User: Which surface of 3-hydroxyanthranilate 3,4-dioxygenase from Actinomycetes does this antibody Fv cover?

Target: MNRRRMLHAFKAAKEVGDYEDAAVLQEAVDPQLYLSRNRLTQPFHLVCAKDTVITQLSGAARITLRDSSVNSFGMTIGDMAYIPAGTPHQIVPTEEGVCLRYMPLDAGLVGAAWYCPGCDVEVQRYEWTHSNDLPAAGFYAEACARFNADQQGRTCGKCGSVHPAIDLAAYGWKEQG

Starting Fv: VH: QVQLQESGPGLVKPSETLSLTCTVSGFSVSEAEWHWVRQAPGKGLEWLGVIYSSGRTRYNTPFTSRLTISVDTSKNQFSLKLSSVTAADTAVYYCARSSFAELDHWGQGTLVTVSS VL: EIVLTQSPDFQSVTPKEKVTITCRASQSVYSFLHWYQQKPDQSPKLLIKHAKTLVSGIPSRFSGSGSGTDFTLTINSLEAEDAATYYCQQGLIVPYTFGQGTKLEIK

Predicted structure:
Amino acid sequence: MNRRRMLHAFKAAKEVGDYEDAAVLQEAVDPQLYLSRNRLTQPFHLVCAKDTVITQLSGAARITLRDSSVNSFGMTIGDMAYIPAGTPHQIVPTEEGVCLRYMPLDAGLVGAAWYCPGCDVEVQRYEWTHSNDLPAAGFYAEACARFNADQQGRTCGKCGSVHPAIDLAAYGWKEQG
Amino acid sequence: QVQLQESGPGLVKPSETLSLTCTVSGFSVSEAEWHWVRQAPGKGLEWLGVIYSSGRTRYNTPFTSRLTISVDTSKNQFSLKLSSVTAADTAVYYCARSSFAELDHWGQGTLVTVSS
Amino acid sequence: EIVLTQSPDFQSVTPKEKVTITCRASQSVYSFLHWYQQKPDQSPKLLIKHAKTLVSGIPSRFSGSGSGTDFTLTINSLEAEDAATYYCQQGLIVPYTFGQGTKLEIK
Repeated sequence: MNRRRMLHAFKAAKEVGDYEDAAVLQEAVDPQLYLSRNRLTQPFHLVCAKDTVITQLSGAARITLRDSSVNSFGMTIGDMAYIPAGTPHQIVPTEEGVCLRYMPLDAGLVGAAWYCPGCDVEVQRYEWTHSNDLPAAGFYAEACARFNADQQGRTCGKCGSVHPAIDLAAYGWKEQG
Repeated sequence: QVQLQESGPGLVKPSETLSLTCTVSGFSVSEAEWHWVRQAPGKGLEWLGVIYSSGRTRYNTPFTSRLTISVDTSKNQFSLKLSSVTAADTAVYYCARSSFAELDHWGQGTLVTVSS
Repeated sequence: EIVLTQSPDFQSVTPKEKVTITCRASQSVYSFLHWYQQKPDQSPKLLIKHAKTLVSGIPSRFSGSGSGTDFTLTINSLEAEDAATYYCQQGLIVPYTFGQGTKLEIK
């Protein structure tokens, strides 16, 4: 997606998919904006080293949070959610919709985290330094591929349950290989 | 500017515990994956283990019973303890950083000799 | 455990020649295969990440190719400073593993 001074969000959103988080502003702008059009549940909790804001432009979702006094937000058109640095969060669409994420230009570390379906402890986390030189979805796909391939890595350390593999194809994320 | 520096005793007696520290500068130890790798004289590289930012550790199979990797966030350091050492543990020990298990920054290495 | 087998173990080469080093994995590692250079008495240095991506600051004469089980590091016009030992490493499944190394010497 071309990065611009001005963006028609709903026109641009026709060209993005689930958790694409396409950077849409010129490279030097602070903060940066990331655009997705989501219909599937986010297949991990996202963790950002910096504060971020999510704006629901269309559709509806619930954002679930961990390590936070607030466990979730319901998001409908026009709603904004502040996500403090280090707070694992997951977007759970209830209606297909367009989201913008605000992050600082120097966003630092970003990661994907998974939690045991049975006992709710963190199973594994993979993290990377944020870069607009590569699409955000590329990092998401690599983190998920790594999680899928290493069965011991996705085995819960508390109860021993093996977390299900992520369906990469459903998100349009090809396996590396 | 990310720099890693290994420190610790260069000589350890058999059956004792080898203990090393990696001091990290220019980057937070809480924000990456941190590895120990060793190299016996004239030999290849052997991966020992990793500590993830979550604090979870994973170790190479022969070391699961005697290797401990830990982090001290207040000093921006991570460390290695290898118990019950023998002469086979004589090697140069490297600390390293990764973000998808590609080891993009390495310390200079420190030779540890296990000898009576 | 994923075994990485490099070939050759050793090669004596003339400057300006093209050099090819191979790494074969005992099972698919997809593209999670990385290449390192280690000069005598130095730490390893990452050259190529994810099979094909040249690391910033590494000369363009280095390139990587392959996916799955068969990978190649190529030095298109060897220079004297390229005399070193080269390692492949997989980062997909713990335990992460290295190949046995390939030593290049200048003739």

Advisor: It covers the target strand around Gln124 to Trp128, the helix bearing Glu142, Arg146 and Ala149, and nearby loop residues including Asp150 and Gln176. Numbering is sequential along each chain, not an antibody scheme. All structures and outcomes here are computed predictions, with no experiment behind them. The starting Fv is our first reference, the best design so far.

User: What about heavy-chain alanine 101 to aspartate with light-chain serine 31 to threonine?

Advisor: The variant is predicted to bind far worse. In the reference, heavy-chain Ala101 in CDR-H3 grazes target Arg146, and light-chain Ser31 in CDR-L1 grazes target Gln176 and Gly177. The variant cannot be placed reliably, and neither mutation can be blamed individually.

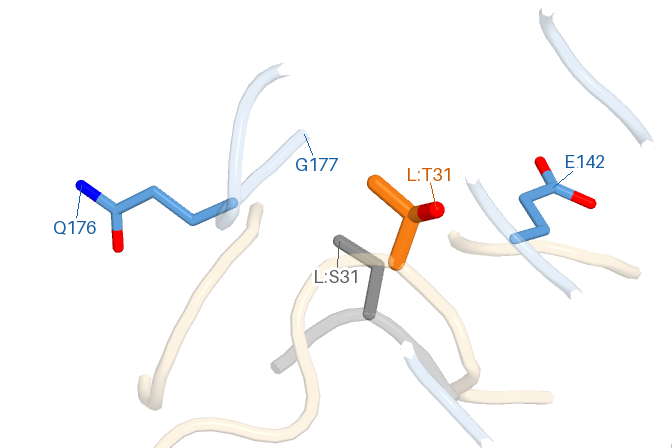
Light-chain serine 31 to threonine is shown with target Glu142, Gln176 and Gly177, the old side chain gray, the new orange and the target blue. These views use one predicted model apiece and draw its polar contacts as dashes; a bond that most other predictions lack is treated as absent in the text.

User: And light-chain serine 31 to methionine alone?

Advisor: It scores far below the reference. Serine's glancing contact gives way to an uncertain binding mode. There may be too little room here for a larger side chain.

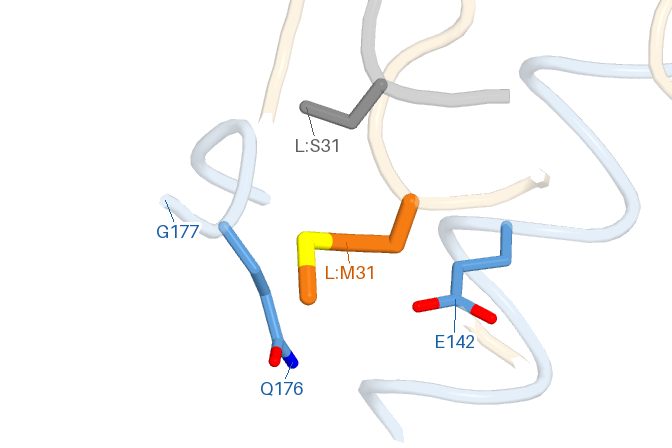
Light-chain serine 31 to methionine appears with target Glu142, Gln176 and Gly177.

User: How does heavy-chain arginine 56 to threonine fare?

Advisor: It is a much poorer predicted binder. This CDR-H2 arginine hydrogen-bonds to target Gln124 and the backbone of Val123, Gln152 and Gly153. Threonine is probably too short to span them, though the variant has no dependable structure to confirm it.

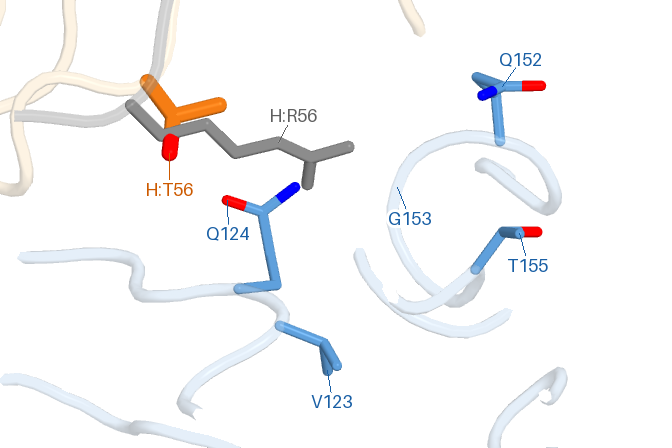
Heavy-chain arginine 56 to threonine is drawn with target Val123, Gln124, Gln152 and Gly153.

User: What of heavy-chain phenylalanine 27 to arginine plus glutamate 31 to leucine?

Advisor: This CDR-H1 pair scores about level with the reference and is not kept. Position 27 makes no lasting target contact either way. Heavy-chain Glu31 rests against target Leu109, whereas leucine only brushes Leu109 and Glu127. Hydrogen bonds appear elsewhere, including light-chain His50 to target Glu142, without a net gain.

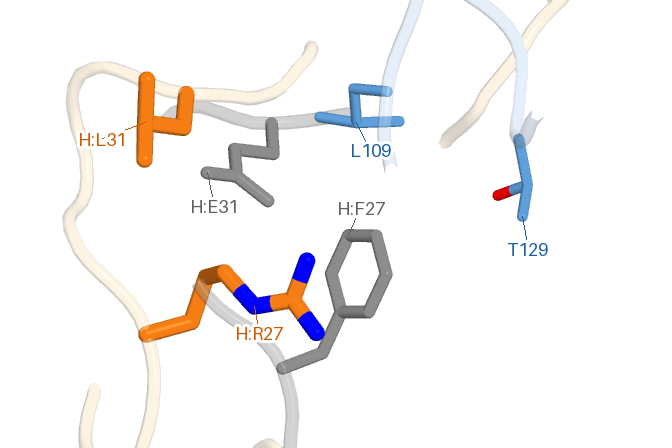
Heavy-chain phenylalanine 27 to arginine and glutamate 31 to leucine appear with target Leu109 and Thr129.

User: And heavy-chain arginine 58 to serine?

Advisor: That is predicted to impair binding severely. The CDR-H2 arginine forms a salt bridge with target Asp150 and leans on Gln152. Serine has neither the charge nor the reach, which may be why no reliable complex emerges.

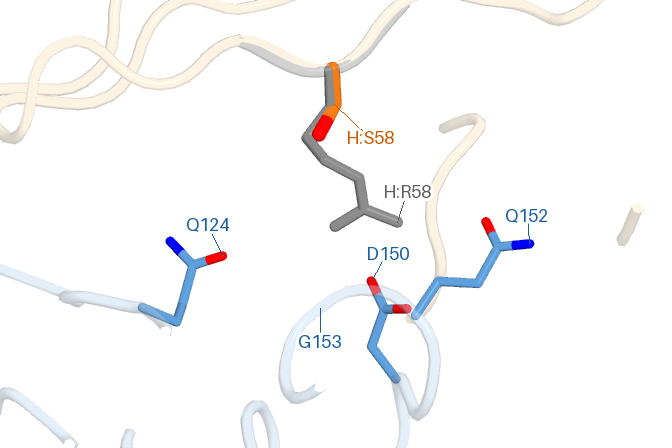
Heavy-chain arginine 58 to serine is overlaid on the reference pose, with target Gln124, Asp150, Gln152 and Gly153.

User: What about heavy-chain arginine 56 to histidine with serine 99 to lysine?

Advisor: The pair is computed to be highly unfavorable, and its placement is uncertain. Histidine probably cannot reproduce arginine's hydrogen bonds. Lysine might also crowd or repel target Arg146, which the CDR-H3 serine skims along with Glu127 and Trp128. The two effects cannot be separated.

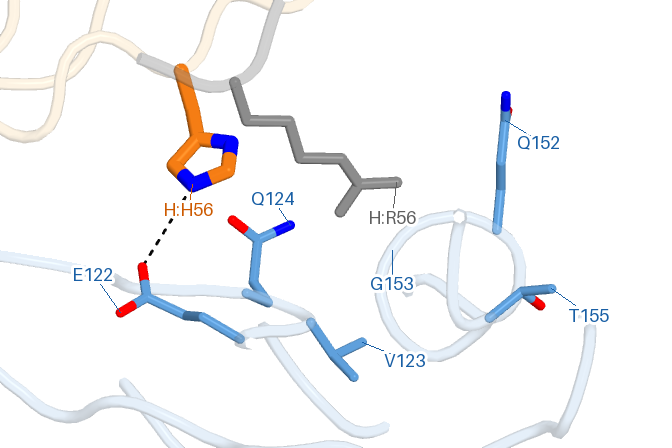
Heavy-chain arginine 56 to histidine is shown with target Val123, Gln124, Gln152 and Gly153.

User: And heavy-chain tyrosine 52 to serine?

Advisor: The variant is predicted to bind much worse. The CDR-H2 tyrosine lies against target Gln124, and losing its ring plausibly leaves a gap. Serine's own contacts cannot be assigned with confidence.

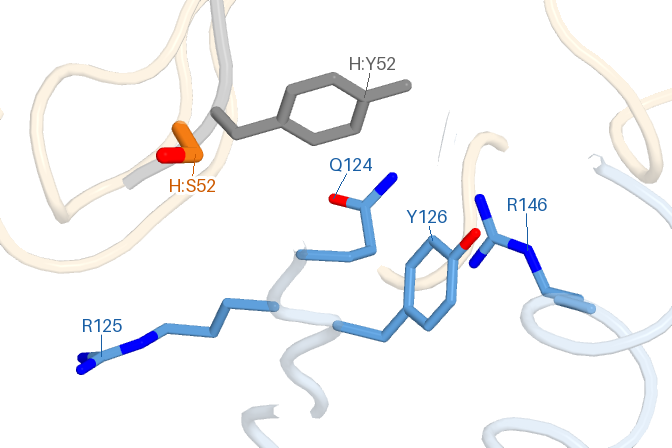
Heavy-chain tyrosine 52 to serine appears with target Gln124, Arg125, Tyr126 and Arg146.

User: How about heavy-chain tyrosine 52 to asparagine with light-chain isoleucine 93 to leucine?

Advisor: Together they score far below the reference, with no trustworthy pose. The ring against target Gln124 is gone, and the CDR-L3 side chain that meets target Ala149 and Asp150 branches differently. Either change could be responsible.

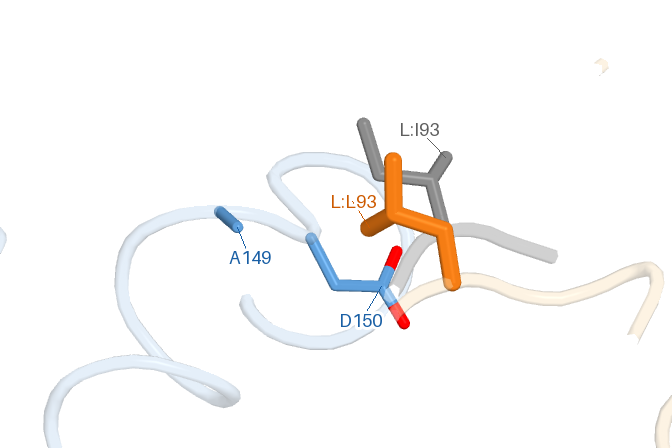
Light-chain isoleucine 93 to leucine is drawn with target Ala149 and Asp150.

User: And light-chain isoleucine 93 to tyrosine alone?

Advisor: It is a far poorer predicted binder. Its geometry is unresolved, but the patch at target Ala149 and Asp150 may suit isoleucine's compact shape better than a long aromatic group.

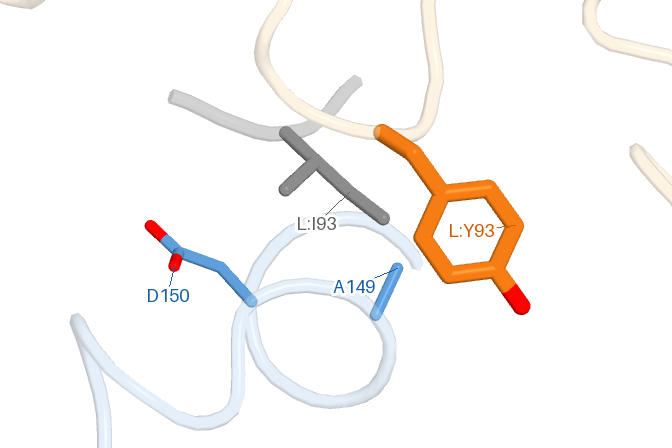
Light-chain isoleucine 93 to tyrosine appears with target Ala149 and Asp150.

User: What does heavy-chain arginine 56 to isoleucine do?

Advisor: It is predicted to impair binding greatly and leaves the pose undetermined. Isoleucine's side chain cannot hydrogen-bond to the target backbone. Taken with threonine and histidine, this suggests the site needs both arginine's length and its hydrogen-bond donors.

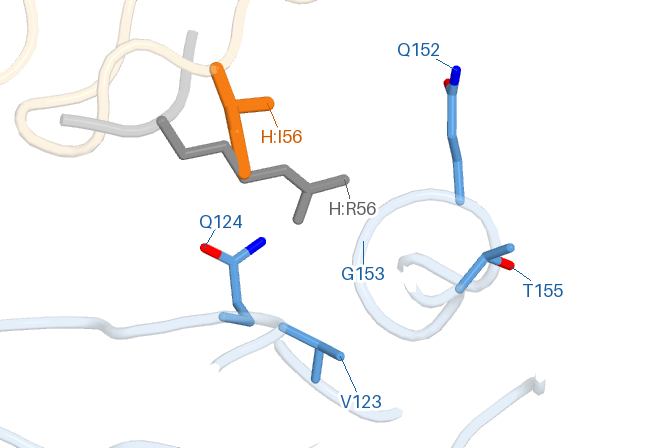
Heavy-chain arginine 56 to isoleucine is shown with target Val123, Gln124, Gln152 and Gly153.

User: And heavy-chain serine 54 to asparagine?

Advisor: This variant is predicted to bind better and becomes the reference. The CDR-H2 serine hardly reaches target Glu122 and Arg125, while asparagine hydrogen-bonds to Glu122 and rests on Arg125. Its longer polar side chain probably closes the gap. Heavy-chain Tyr52 also shifts from target Gln124 to Arg125, heavy-chain Glu33 engages target Glu127, and light-chain Tyr96 loses its hydrogen bond to target Arg146.

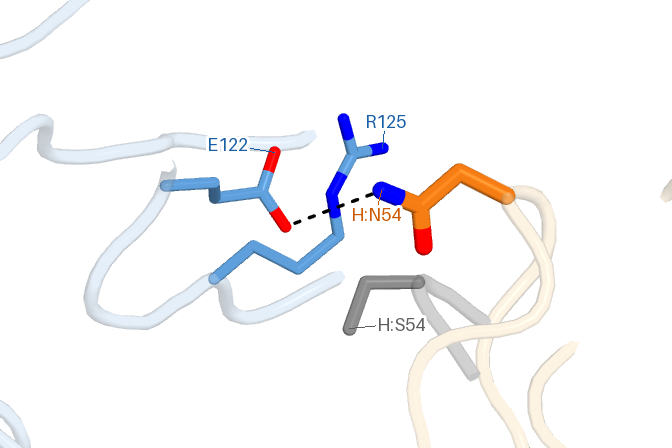
Heavy-chain serine 54 to asparagine appears with target Glu122 and Arg125.

User: What about light-chain leucine 92 to proline?

Advisor: It is computed to be strongly unfavorable. The leucine sits against target Arg146 and Ala149, whereas proline meets Trp128 and Phe139 in a different binding pose. Proline's constrained backbone may distort CDR-L3.

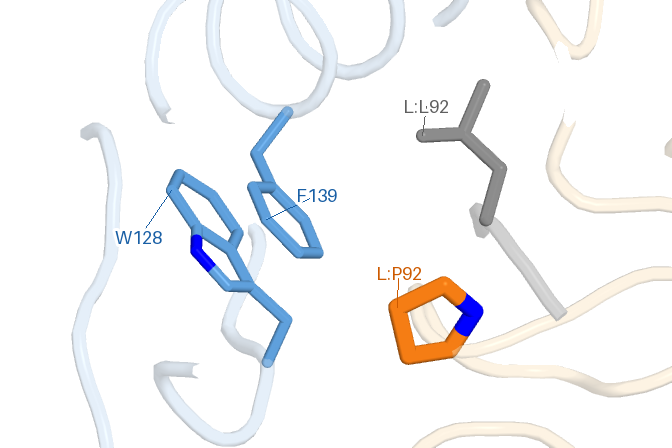
Light-chain leucine 92 to proline is shown with target Trp128 and Phe139, the reference binder overlaid on the new pose.

User: And heavy-chain serine 98 to glycine with glutamate 102 to serine?

Advisor: This CDR-H3 pair is predicted to improve binding, and both join the reference. Heavy-chain Glu102 lies near the similarly negative target Glu142, while its replacement makes no persistent contact. Relieved repulsion is a plausible reason, but glycine could contribute through loop shape, although neither residue at 98 steadily touches the target. Heavy-chain Glu33 loses its contacts with target Glu127.

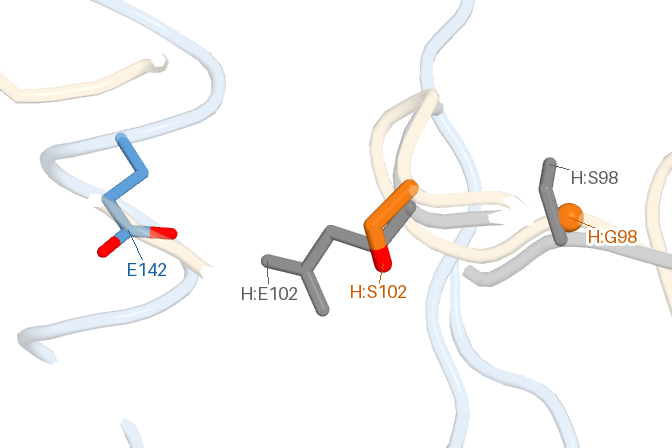
Heavy-chain serine 98 to glycine and glutamate 102 to serine appear with target Glu142.

User: How does heavy-chain phenylalanine 100 to glutamate fare?

Advisor: It scores below the reference. This CDR-H3 phenylalanine nestles among target Tyr126, Trp128, Phe139, Glu142, Ala143 and Arg146, its backbone hydrogen-bonded to that of Glu127. Glutamate retains only Trp128, and contacts of heavy-chain Tyr52 and Ser53 with target Glu127 are lost. A charge probably suits this largely aromatic pocket poorly.

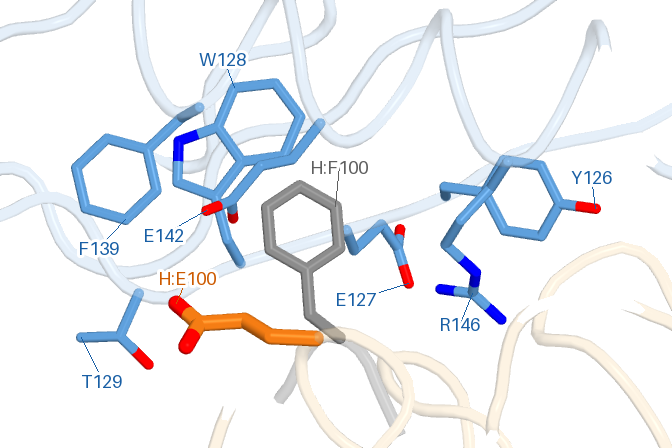
Heavy-chain phenylalanine 100 to glutamate is drawn with target Tyr126, Trp128, Phe139, Glu142 and Arg146.

User: And heavy-chain serine 99 to aspartate?

Advisor: It is a better predicted binder and becomes the reference. Both residues hydrogen-bond to the backbone of target Thr129, and heavy-chain Arg56 gains contact with target Glu122. The contacts do not clearly explain the gain.

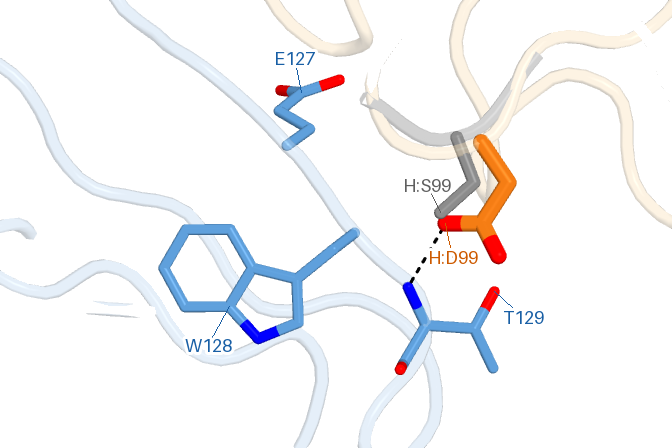
Heavy-chain serine 99 to aspartate appears with target Glu127, Trp128 and Thr129.

User: Which design is best overall?

Advisor: The current reference, which is predicted to bind far better than the start. It carries heavy-chain serine 54 to asparagine, serine 98 to glycine, serine 99 to aspartate and glutamate 102 to serine.

Final Fv: VH: QVQLQESGPGLVKPSETLSLTCTVSGFSVSEAEWHWVRQAPGKGLEWLGVIYSNGRTRYNTPFTSRLTISVDTSKNQFSLKLSSVTAADTAVYYCARGDFASLDHWGQGTLVTVSS VL: EIVLTQSPDFQSVTPKEKVTITCRASQSVYSFLHWYQQKPDQSPKLLIKHAKTLVSGIPSRFSGSGSGTDFTLTINSLEAEDAATYYCQQGLIVPYTFGQGTKLEIK

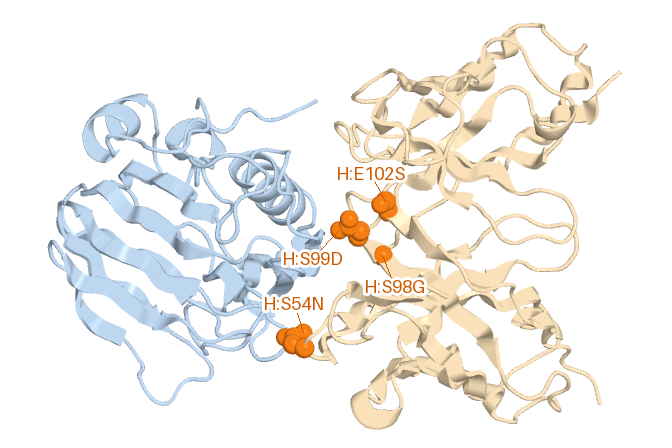
The whole final complex shows the target in pale blue, the binder in pale orange and the mutated side chains as orange spheres.

User: What does this target want from a binder?

Advisor: The predictions favor an aromatic heavy-chain Phe100 between the target's strand and helix. Along the strand, they favor the ring of heavy-chain Tyr52, the amide of Asn54, the long hydrogen-bonding Arg56 and the carboxylate of Asp99. Positively charged heavy-chain Arg58 pairs with target Asp150, while aliphatic light-chain Leu92 and Ile93 cover the helix around target Ala149.

They also favor a small light-chain Ser31 and, as a pair, heavy-chain Gly98 with neutral Ser102. They argue against shortening either arginine, removing either ring, or placing methionine at light-chain 31, proline at 92 or tyrosine at 93. Negative charge close to target Glu142 is probably best avoided too.